Scientist: The target is a STAS/SEC14 domain-containing protein from Xanthomonadaceae.

Target sequence: MEQKDYSIAFARLNGGLSATVRGERTLGNTVAYWERILEQIREQRPRWVYLCDLLSGDELAISEWRALVETMKGRGLEGLRIAHVKPNGMDHLEYCEIFAREAGIDARAFSDAGVADRWLRYGVDEESA

Starting nanobody, numbered sequentially: QVQLQESGGGSVQAGGSLKLSCAASGRTFSISLIGWFRQAPGQDREFVATIKRGGRTDYADSVKGRFTISRDNAKNTGYLQMNSLKPEDTAVYYCAAWRRGGSPGRYFYGYWGQGTQVTVSS

Predicted starting complex, target first:
């Protein structure tokens, strides 16, 4: 597992934490940037998390998604709305939400930043559309 | 919204077989993924198998080769054929389904059944 060809930038927005990630999608990079996000959460205690995912490459394998979520249990993500925004595509993201919900984490995937922002701020998404 | 109802659980001896069913009702035409998960006493819920509308399947290593997931899209029903059952397969089995959201917007909405007990005795 290694090494980093990724960058992450953080901002505070209306009591929430915003993160933008760029680089190569690997399990190692994903674990690494989530550790950075968890550090920010412990330090700043945001009301929600917005993750703009601009990584390149294939989605994580099912086993890799499961492994990732196992490292996150009990680390302060419970009770937060976590929006995972991927403007460039949405292949096979169900496993992110599946394993997060198993761990008691409310993470949801969006193709659109505006819809994600409405859910993070107001708890509303387009269930009936 | 989607409602899911599991059936087919029960008790069997080690080495036996069971077939679980998951019938979906409601907004079923957009269901992209059906899955099975299980939870044994004192343990976290564990991924077992998933099947996409197009037929691609994925399995946990612990059940690969013994369990077969399938779906009948016309009946909006998923199935889990469980063969060569072992005592460690004893658990409550949950059906889950995901439908695609509209675009632009949320990618998926997920739904869970109430669970069905599977007990495998030695």
């Amino acid at each position: 597992m290694e090494q980093k060809d990724y960058s992450i930038a953080f901002a505070r927005l209306n009591g929430g934490l915003s993160a933008t990630v760029r680089g190569e999608r690997t399990l190692g990079n994903t674990v690494a940037y989530w550790e950075r996000i968890l550090e920010q959460i412990r330090e700043q205690r945001p009301r929600w998390v917005y993750l703009c995912d601009l990584l390149s490459g294939d989605e994580l394998a099912i086993s890799e998604w499961r492994a990732l979520v196992e490292t996150m249990k009990g680390r302060g993500l419970e009770g937060l709305r976590i929006a995972h925004v991927k403007p460039n595509g949405m292949d096979h993201l169900e496993y992110c939400e599946i394993f997060a919900r198993e761990a008691g984490i409310d993470a949801r995937a969006f193709s659109d930043a505006g819809v994600a922002d409405r859910w993070l701020r107001y708890g509303v998404d387009e269930e009936s559309a | 919204q989607v409602q899911l109802q599991e059936s087919g659980g029960g008790s069997v001896q080690a080495g036996g077989s069971l077939k679980l069913s998951c019938a979906a009702s409601g907004r079923t035409f957009s269901i992209s993924l059906i899955g099975w998960f299980r939870q044994a006493p004192g343990q976290d819920r564990e991924f077992v198998a998933t099947i996409k509308r197009g037929g691609r399947t994925d399995y946990a290593d612990s059940v690969k080769g013994r369990f077969t997931i399938s779906r009948d899209n016309a009946k909006n029903t998923g199935y889990l054929q469980m063969n060569s059952l072992k005592p460690e397969d004893t658990a409550v089995y949950y059906c889950a389904a995901w439908r695609r959201g509209g675009s632009p917007g949320r990618y998926f909405y997920g739904y869970w059944g109430q669970g069905t007990q599977v007990t495998v005795s030695s």

Colleague: All structures and binding changes here come from computational predictions, with nothing measured.

Scientist: What does mutating the nanobody's tyrosine 109 to isoleucine, in CDR3, do?

Colleague: It is predicted to weaken binding. Neither version settles into a reliable pose, so contacts cannot explain why.

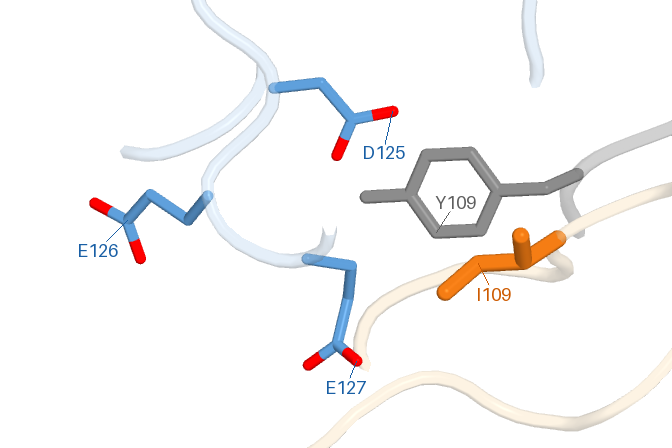
Tyrosine 109 to isoleucine near target Asp125, Glu126 and Glu127, with the old side chain gray, the new one orange and target residues blue. Dashes in these pictures mark polar contacts in a single prediction; the text follows the consensus of the predictions, so the two can differ.

Scientist: What about leucine 33 to isoleucine in CDR1, with phenylalanine 108 to methionine in CDR3?

Colleague: The pair is predicted to be tolerated, with no real change. Both mutations stay hydrophobic and the pose stays uncertain, so we keep the starting design.

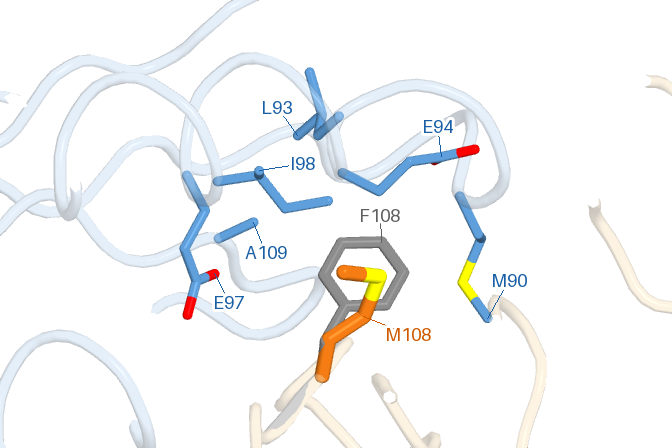
Phenylalanine 108 to methionine, with target Leu93, Glu94, Glu97 and Ala109.

Scientist: And leucine 33 to proline, with arginine 100 to tyrosine in CDR3?

Colleague: That underperforms the starting design in silico. Proline restricts the backbone and tyrosine removes a charge, but without a dependable pose neither can be blamed.

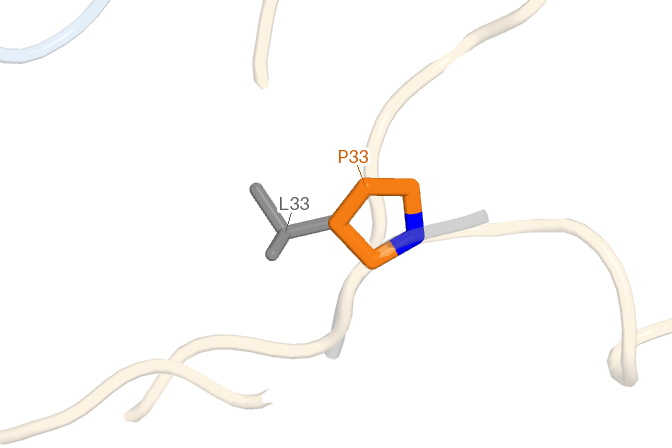
Leucine 33 to proline, with the old binder laid onto the new pose and no target residue close enough to draw.

Scientist: How do arginine 27 to asparagine and serine 32 to glycine, both in CDR1, fare?

Colleague: Predicted binding is about the same. The placement remains unresolved, and neither mutation is kept.

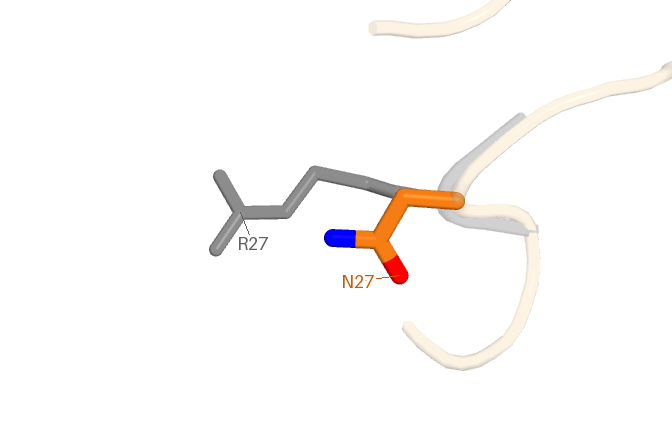
Arginine 27 to asparagine, with the old binder overlaid on the new pose and no target residue within drawing range.

Scientist: What happens with aspartate 58 to tyrosine, in CDR2?

Colleague: It is predicted to strengthen binding greatly and becomes the current lead. A credible pose emerges, with Tyr58 resting against the target's helical residues Ile62 and Phe99. An aromatic ring probably suits this hydrophobic patch much better than a short, charged carboxylate.

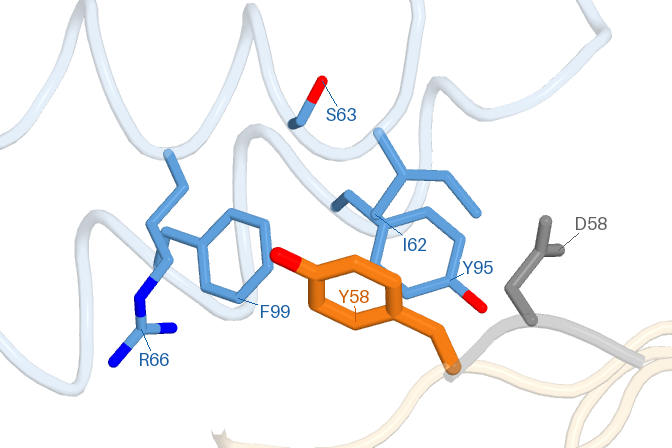
Aspartate 58 to tyrosine, with target Ile62, Arg66 and Phe99.

Scientist: How about serine 30 to glycine, serine 32 to arginine and leucine 33 to isoleucine in CDR1, plus lysine 52 to glutamate in CDR2?

Colleague: The set is predicted to be advantageous, and all four enter the current lead. Ser32 hydrogen-bonded to target Glu94, whereas Arg32 forms a salt bridge with it and a hydrogen bond to His92. Ile33 keeps leucine's packing against target Glu94 and Tyr95 and adds Ile98. Glu52 hydrogen-bonds to target Tyr95, where lysine bonded to His92. Position 30 makes no lasting contact either way. Charge pairing and fuller packing plausibly help, though the credit cannot be divided.

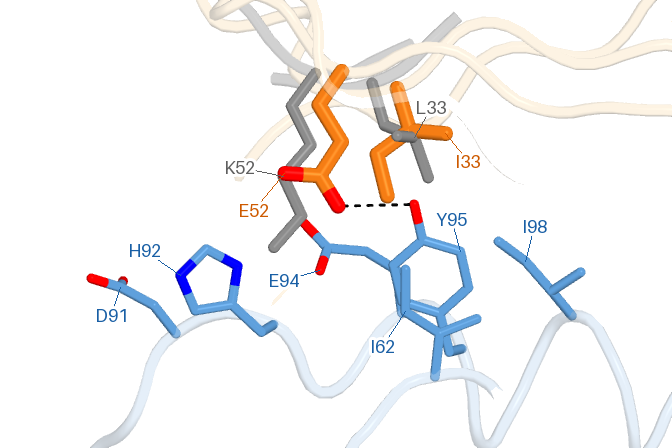
Leucine 33 to isoleucine and lysine 52 to glutamate, with target His92, Glu94, Tyr95 and Ile98.

Scientist: What does arginine 106 to tryptophan do in CDR3?

Colleague: It is predicted to be damaging, so arginine stays. Arg106 forms salt bridges with target Glu97 and Asp125 and a hydrogen bond to the Ala109 backbone. Tryptophan gives these up to lie against Phe110, Val115 and Trp119. The charge pairs seem worth more than that hydrophobic contact, even with the target's positive Arg108 nearby.

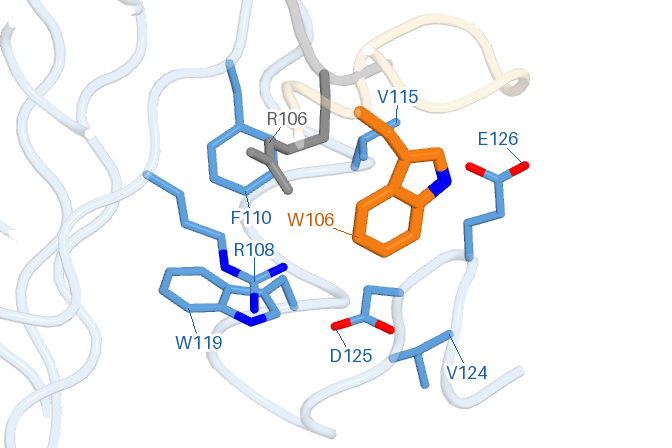
Arginine 106 to tryptophan, with target Arg108, Phe110, Val115, Trp119 and Asp125.

Scientist: And glycine 101 to serine with glycine 110 to threonine, also in CDR3?

Colleague: They outperform the current lead in silico and are carried forward. Neither glycine made a steady contact. Ser101 now only grazes target Glu127, Thr110 brushes Glu97 and Arg101, and a few contacts elsewhere disappear. That hardly explains the gain, although replacing glycines might stiffen the loop.

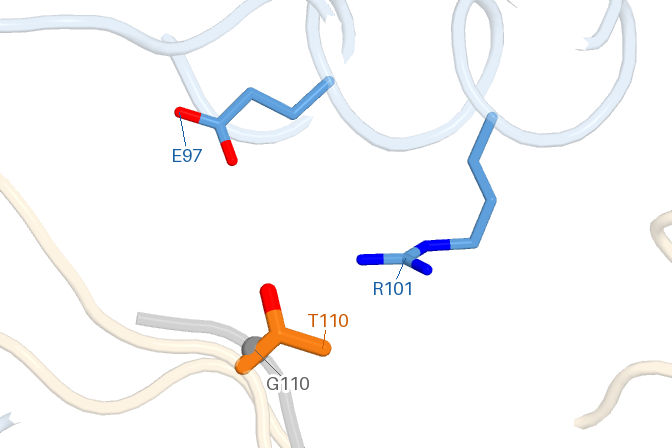
Glycine 110 to threonine, with target Glu97 and Arg101.

Scientist: What about isoleucine 33 to valine with tyrosine 58 to glutamate?

Colleague: Predicted binding weakens sharply. The smaller Val33 loses target Tyr95, while Glu58 keeps Ile62 but loses Arg66 and Phe99. Either could contribute, though the result fits the earlier preference for a ring over an acid at 58.

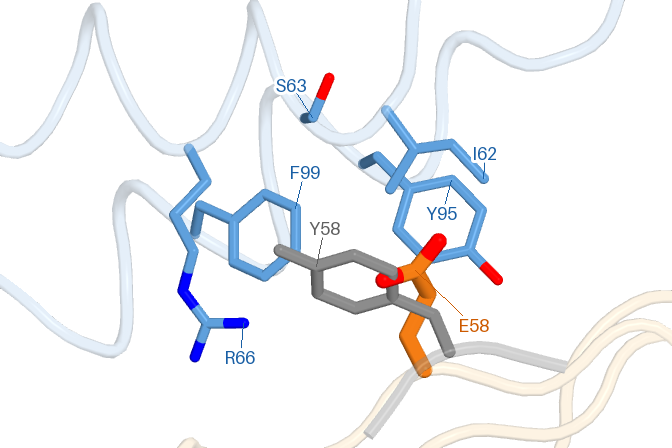
Tyrosine 58 to glutamate, with target Ile62, Arg66 and Phe99.

Scientist: How do glycine 105 to lysine and tyrosine 107 to phenylalanine fare in CDR3?

Colleague: They underperform badly in silico. Phe107 retains the packing but, lacking a hydroxyl, loses the hydrogen bonds to the backbone of target Lys86 and Gly89. Lys105 keeps glycine's backbone bonds to target Ser111 and adds contacts with Asp112 and Val115, but brings positive charge near Arg118. Lost bonds, repulsion or both may be responsible.

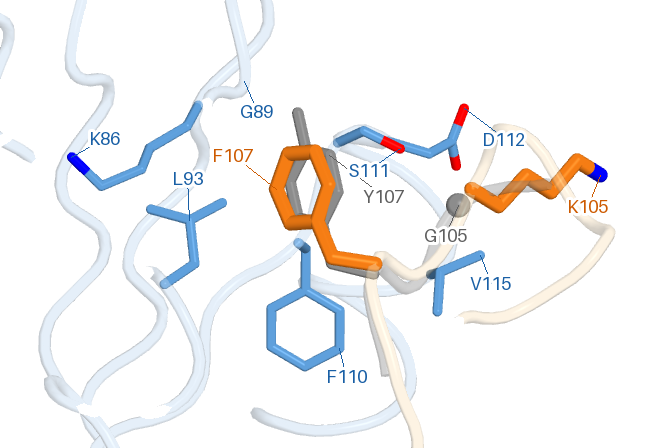
Tyrosine 107 to phenylalanine and glycine 105 to lysine, with target Lys86, Gly89, Ser111 and Asp112.

Scientist: And isoleucine 33 to glutamate with tyrosine 107 to asparagine?

Colleague: These are predicted to be severely damaging, and the pose becomes unreliable. Ile33 lay against target Glu94, where another acid could be repelled. Asparagine is probably too small to replace the Tyr107 ring against target Leu93, Ala109 and Phe110.

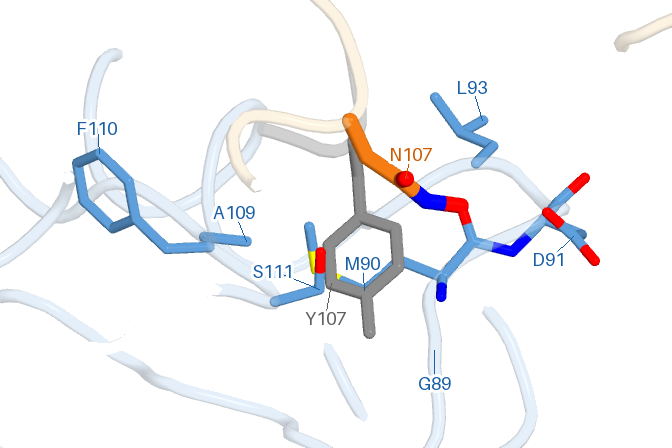
Tyrosine 107 to asparagine, with target Gly89, Leu93, Ala109 and Phe110.

Scientist: What follows from arginine 100 to asparagine, glycine 105 to asparagine, arginine 106 to tyrosine and phenylalanine 108 to asparagine?

Colleague: The design falls far below the current lead in silico, with no trustworthy pose. The mutations remove the charges pairing Arg100 with target Asp91 and Arg106 with Glu97 and Asp125. They also remove the Phe108 ring from target Leu93 and Ala109, and alter the glycine bonded to Ser111. No single cause can be isolated.

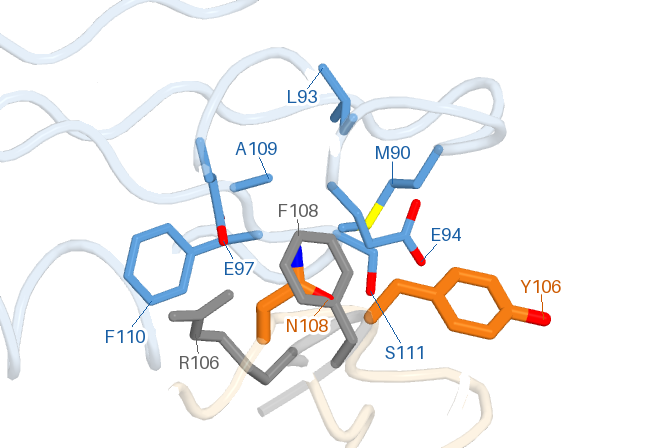
Arginine 106 to tyrosine and phenylalanine 108 to asparagine, with target Leu93, Glu94, Glu97 and Ala109.

Scientist: What about arginine 32 to tyrosine, with tyrosine 111 to arginine in CDR3?

Colleague: The pair is predicted to weaken binding considerably. Tyr32 only skims target Glu94, losing the salt bridge and the His92 hydrogen bond. Arg111 loses tyrosine's hydrogen bond to target Glu127 and finds no stable partner. Positive charge apparently needs the right placement, even near acidic residues.

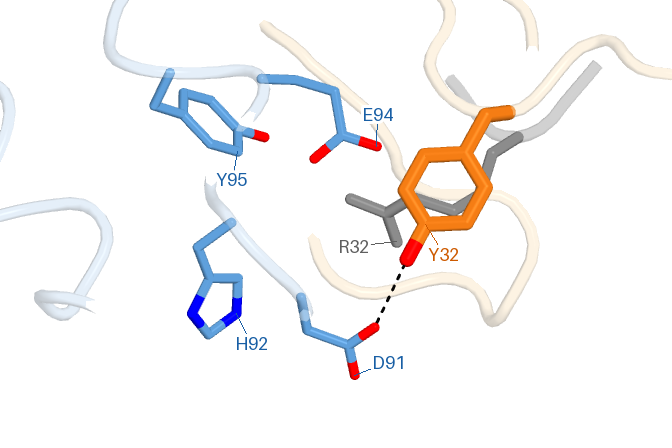
Arginine 32 to tyrosine, with target Asp91, His92, Glu94 and Tyr95.

Scientist: How do arginine 56 to glutamate, in CDR2, and tyrosine 107 to tryptophan do?

Colleague: They are predicted to strengthen binding, and both join the current lead. Glu56 sits against target Ile62, which arginine scarcely reached. Trp107 extends the packing to target Pro87 and Asn88, keeps the Lys86 backbone bond, trades the Gly89 bond for one to Phe110, and pairs backbones with Ala109. The nanobody's Arg32 also gains a salt bridge to target Asp91. A larger ring that still donates a hydrogen bond plausibly suits this loop and strand, but Glu56 may share the credit.

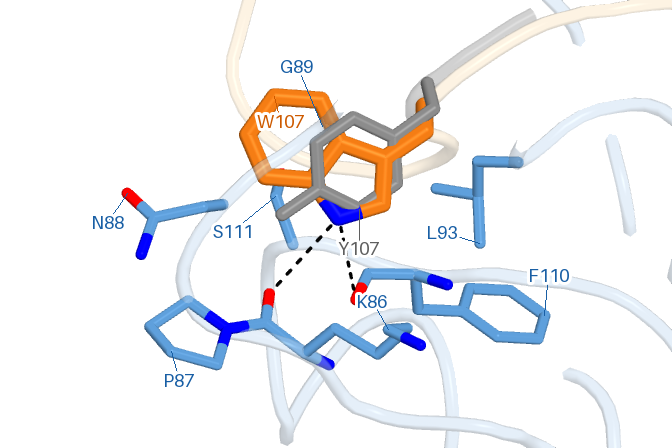
Tyrosine 107 to tryptophan, with target Lys86, Pro87, Asn88, Gly89 and Phe110.

Scientist: And isoleucine 33 to tyrosine, glutamate 52 to tyrosine, glycine 105 to glutamate and tyrosine 109 to asparagine?

Colleague: That combination is predicted to be highly damaging, leaving no well-defined pose. Ile33 and Glu52 were both by target Tyr95, where two new rings might crowd. Glu105 puts an acid where glycine bonded to target Asp112, and Asn109 removes the ring that lay against Glu127. Any of these could matter.

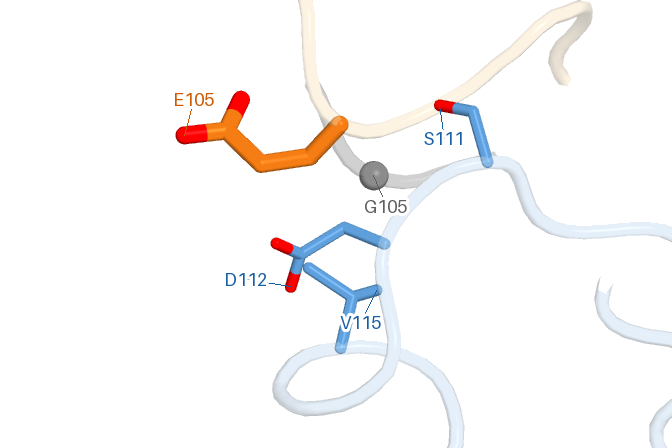
Glycine 105 to glutamate, with target Ser111, Asp112 and Val115.

Scientist: What does glycine 105 to leucine do alone?

Colleague: It underperforms the current lead in silico. Leucine reaches target Val115 but loses glycine's backbone hydrogen bonds to Ser111 and Asp112, and neighboring Trp107 loses its pairing with target Ala109. Glycine probably lets the backbones meet comfortably. Lysine kept those bonds at 105, however, so a side chain does not always break them.

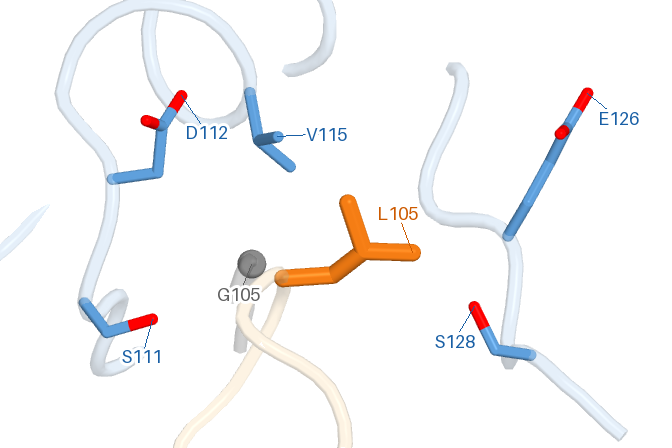
Glycine 105 to leucine, with target Ser111, Asp112 and Val115.

Scientist: What about tyrosine 58 to serine with tryptophan 107 to tyrosine?

Colleague: Binding is predicted to weaken greatly. Ser58 retains target Ile62 but loses Ser63, Arg66 and Phe99. Tyr107 still packs and hydrogen-bonds extensively, and served in earlier leads, so losing the ring at 58 is the likelier main cause.

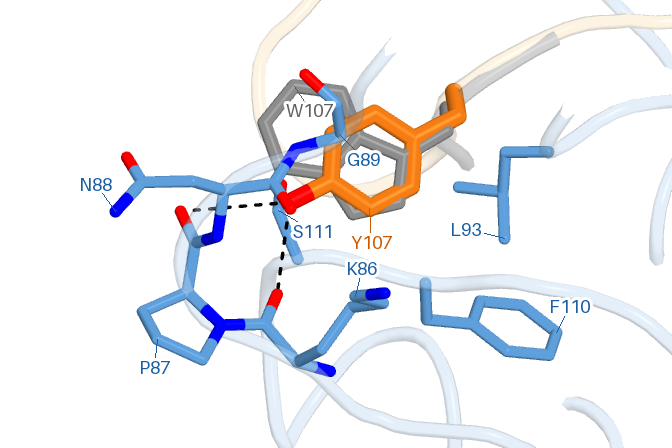
Tryptophan 107 to tyrosine, with target Lys86, Pro87, Asn88, Gly89 and Phe110.

Scientist: And isoleucine 33 to asparagine, threonine 50 to leucine in CDR2, serine 103 to valine in CDR3, and phenylalanine 108 to tyrosine?

Colleague: They underperform by a wide margin in silico and are not kept. Asn33 trades its packing for a hydrogen bond to target Glu94, Leu50 loses threonine's hydrogen bond to Tyr95, and Val103 loses a faint touch on Ser111. Tyr108 keeps target Glu94 but loses Leu93, Glu97 and Ala109. Added polarity at 33 and 108 may disrupt packing along the helix, though neither is isolated.

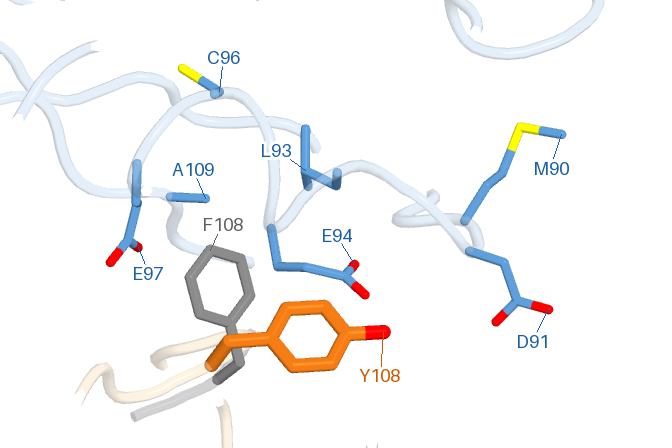
Phenylalanine 108 to tyrosine, with target Leu93, Glu94, Glu97 and Ala109.

Scientist: Which design is best overall?

Colleague: The one from the round that introduced Glu56 and Trp107. It also carries Gly30, Arg32, Ile33, Glu52, Tyr58, Ser101 and Thr110, and far outperforms the start in silico, with a confidently modelled interface.

Its sequence is: QVQLQESGGGSVQAGGSLKLSCAASGRTFGIRIIGWFRQAPGQDREFVATIERGGETYYADSVKGRFTISRDNAKNTGYLQMNSLKPEDTAVYYCAAWRRSGSPGRWFYTYWGQGTQVTVSS

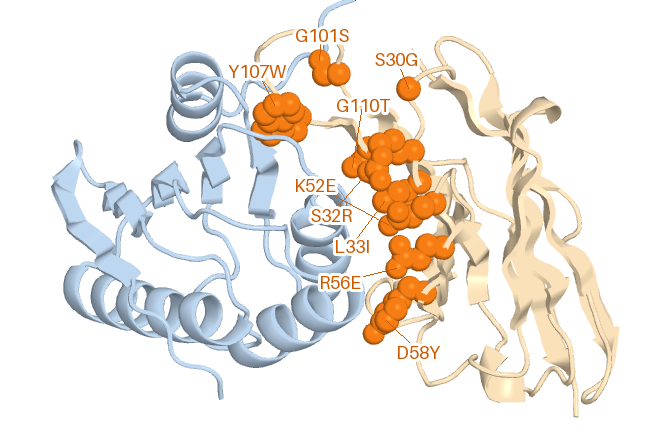
The whole final complex, with the target pale blue, the binder pale orange and side chains that differ from the start as orange spheres.

Scientist: So what does this target want from a binder?

Colleague: The predictions favor an aromatic ring at nanobody position 58 against target Ile62 and Phe99. They favor hydrophobic Ile33 and Phe108 along the target helix from Leu93 to Ile98, with Thr50 hydrogen-bonding to Tyr95. Position 107 suits a large ring that can donate a hydrogen bond, and glycine at 105 allows backbone pairing with target Ser111 and Asp112. Arginines at 32, 100 and 106 meet the target's acidic Asp91, Glu94, Glu97 and Asp125.

They disfavor small or acidic residues at 58, bulk at 105, trading those arginines for neutral residues, and polar replacements at 33 or 108. The evidence is clearest at 58, 105 and 106, where single mutations separate the effects.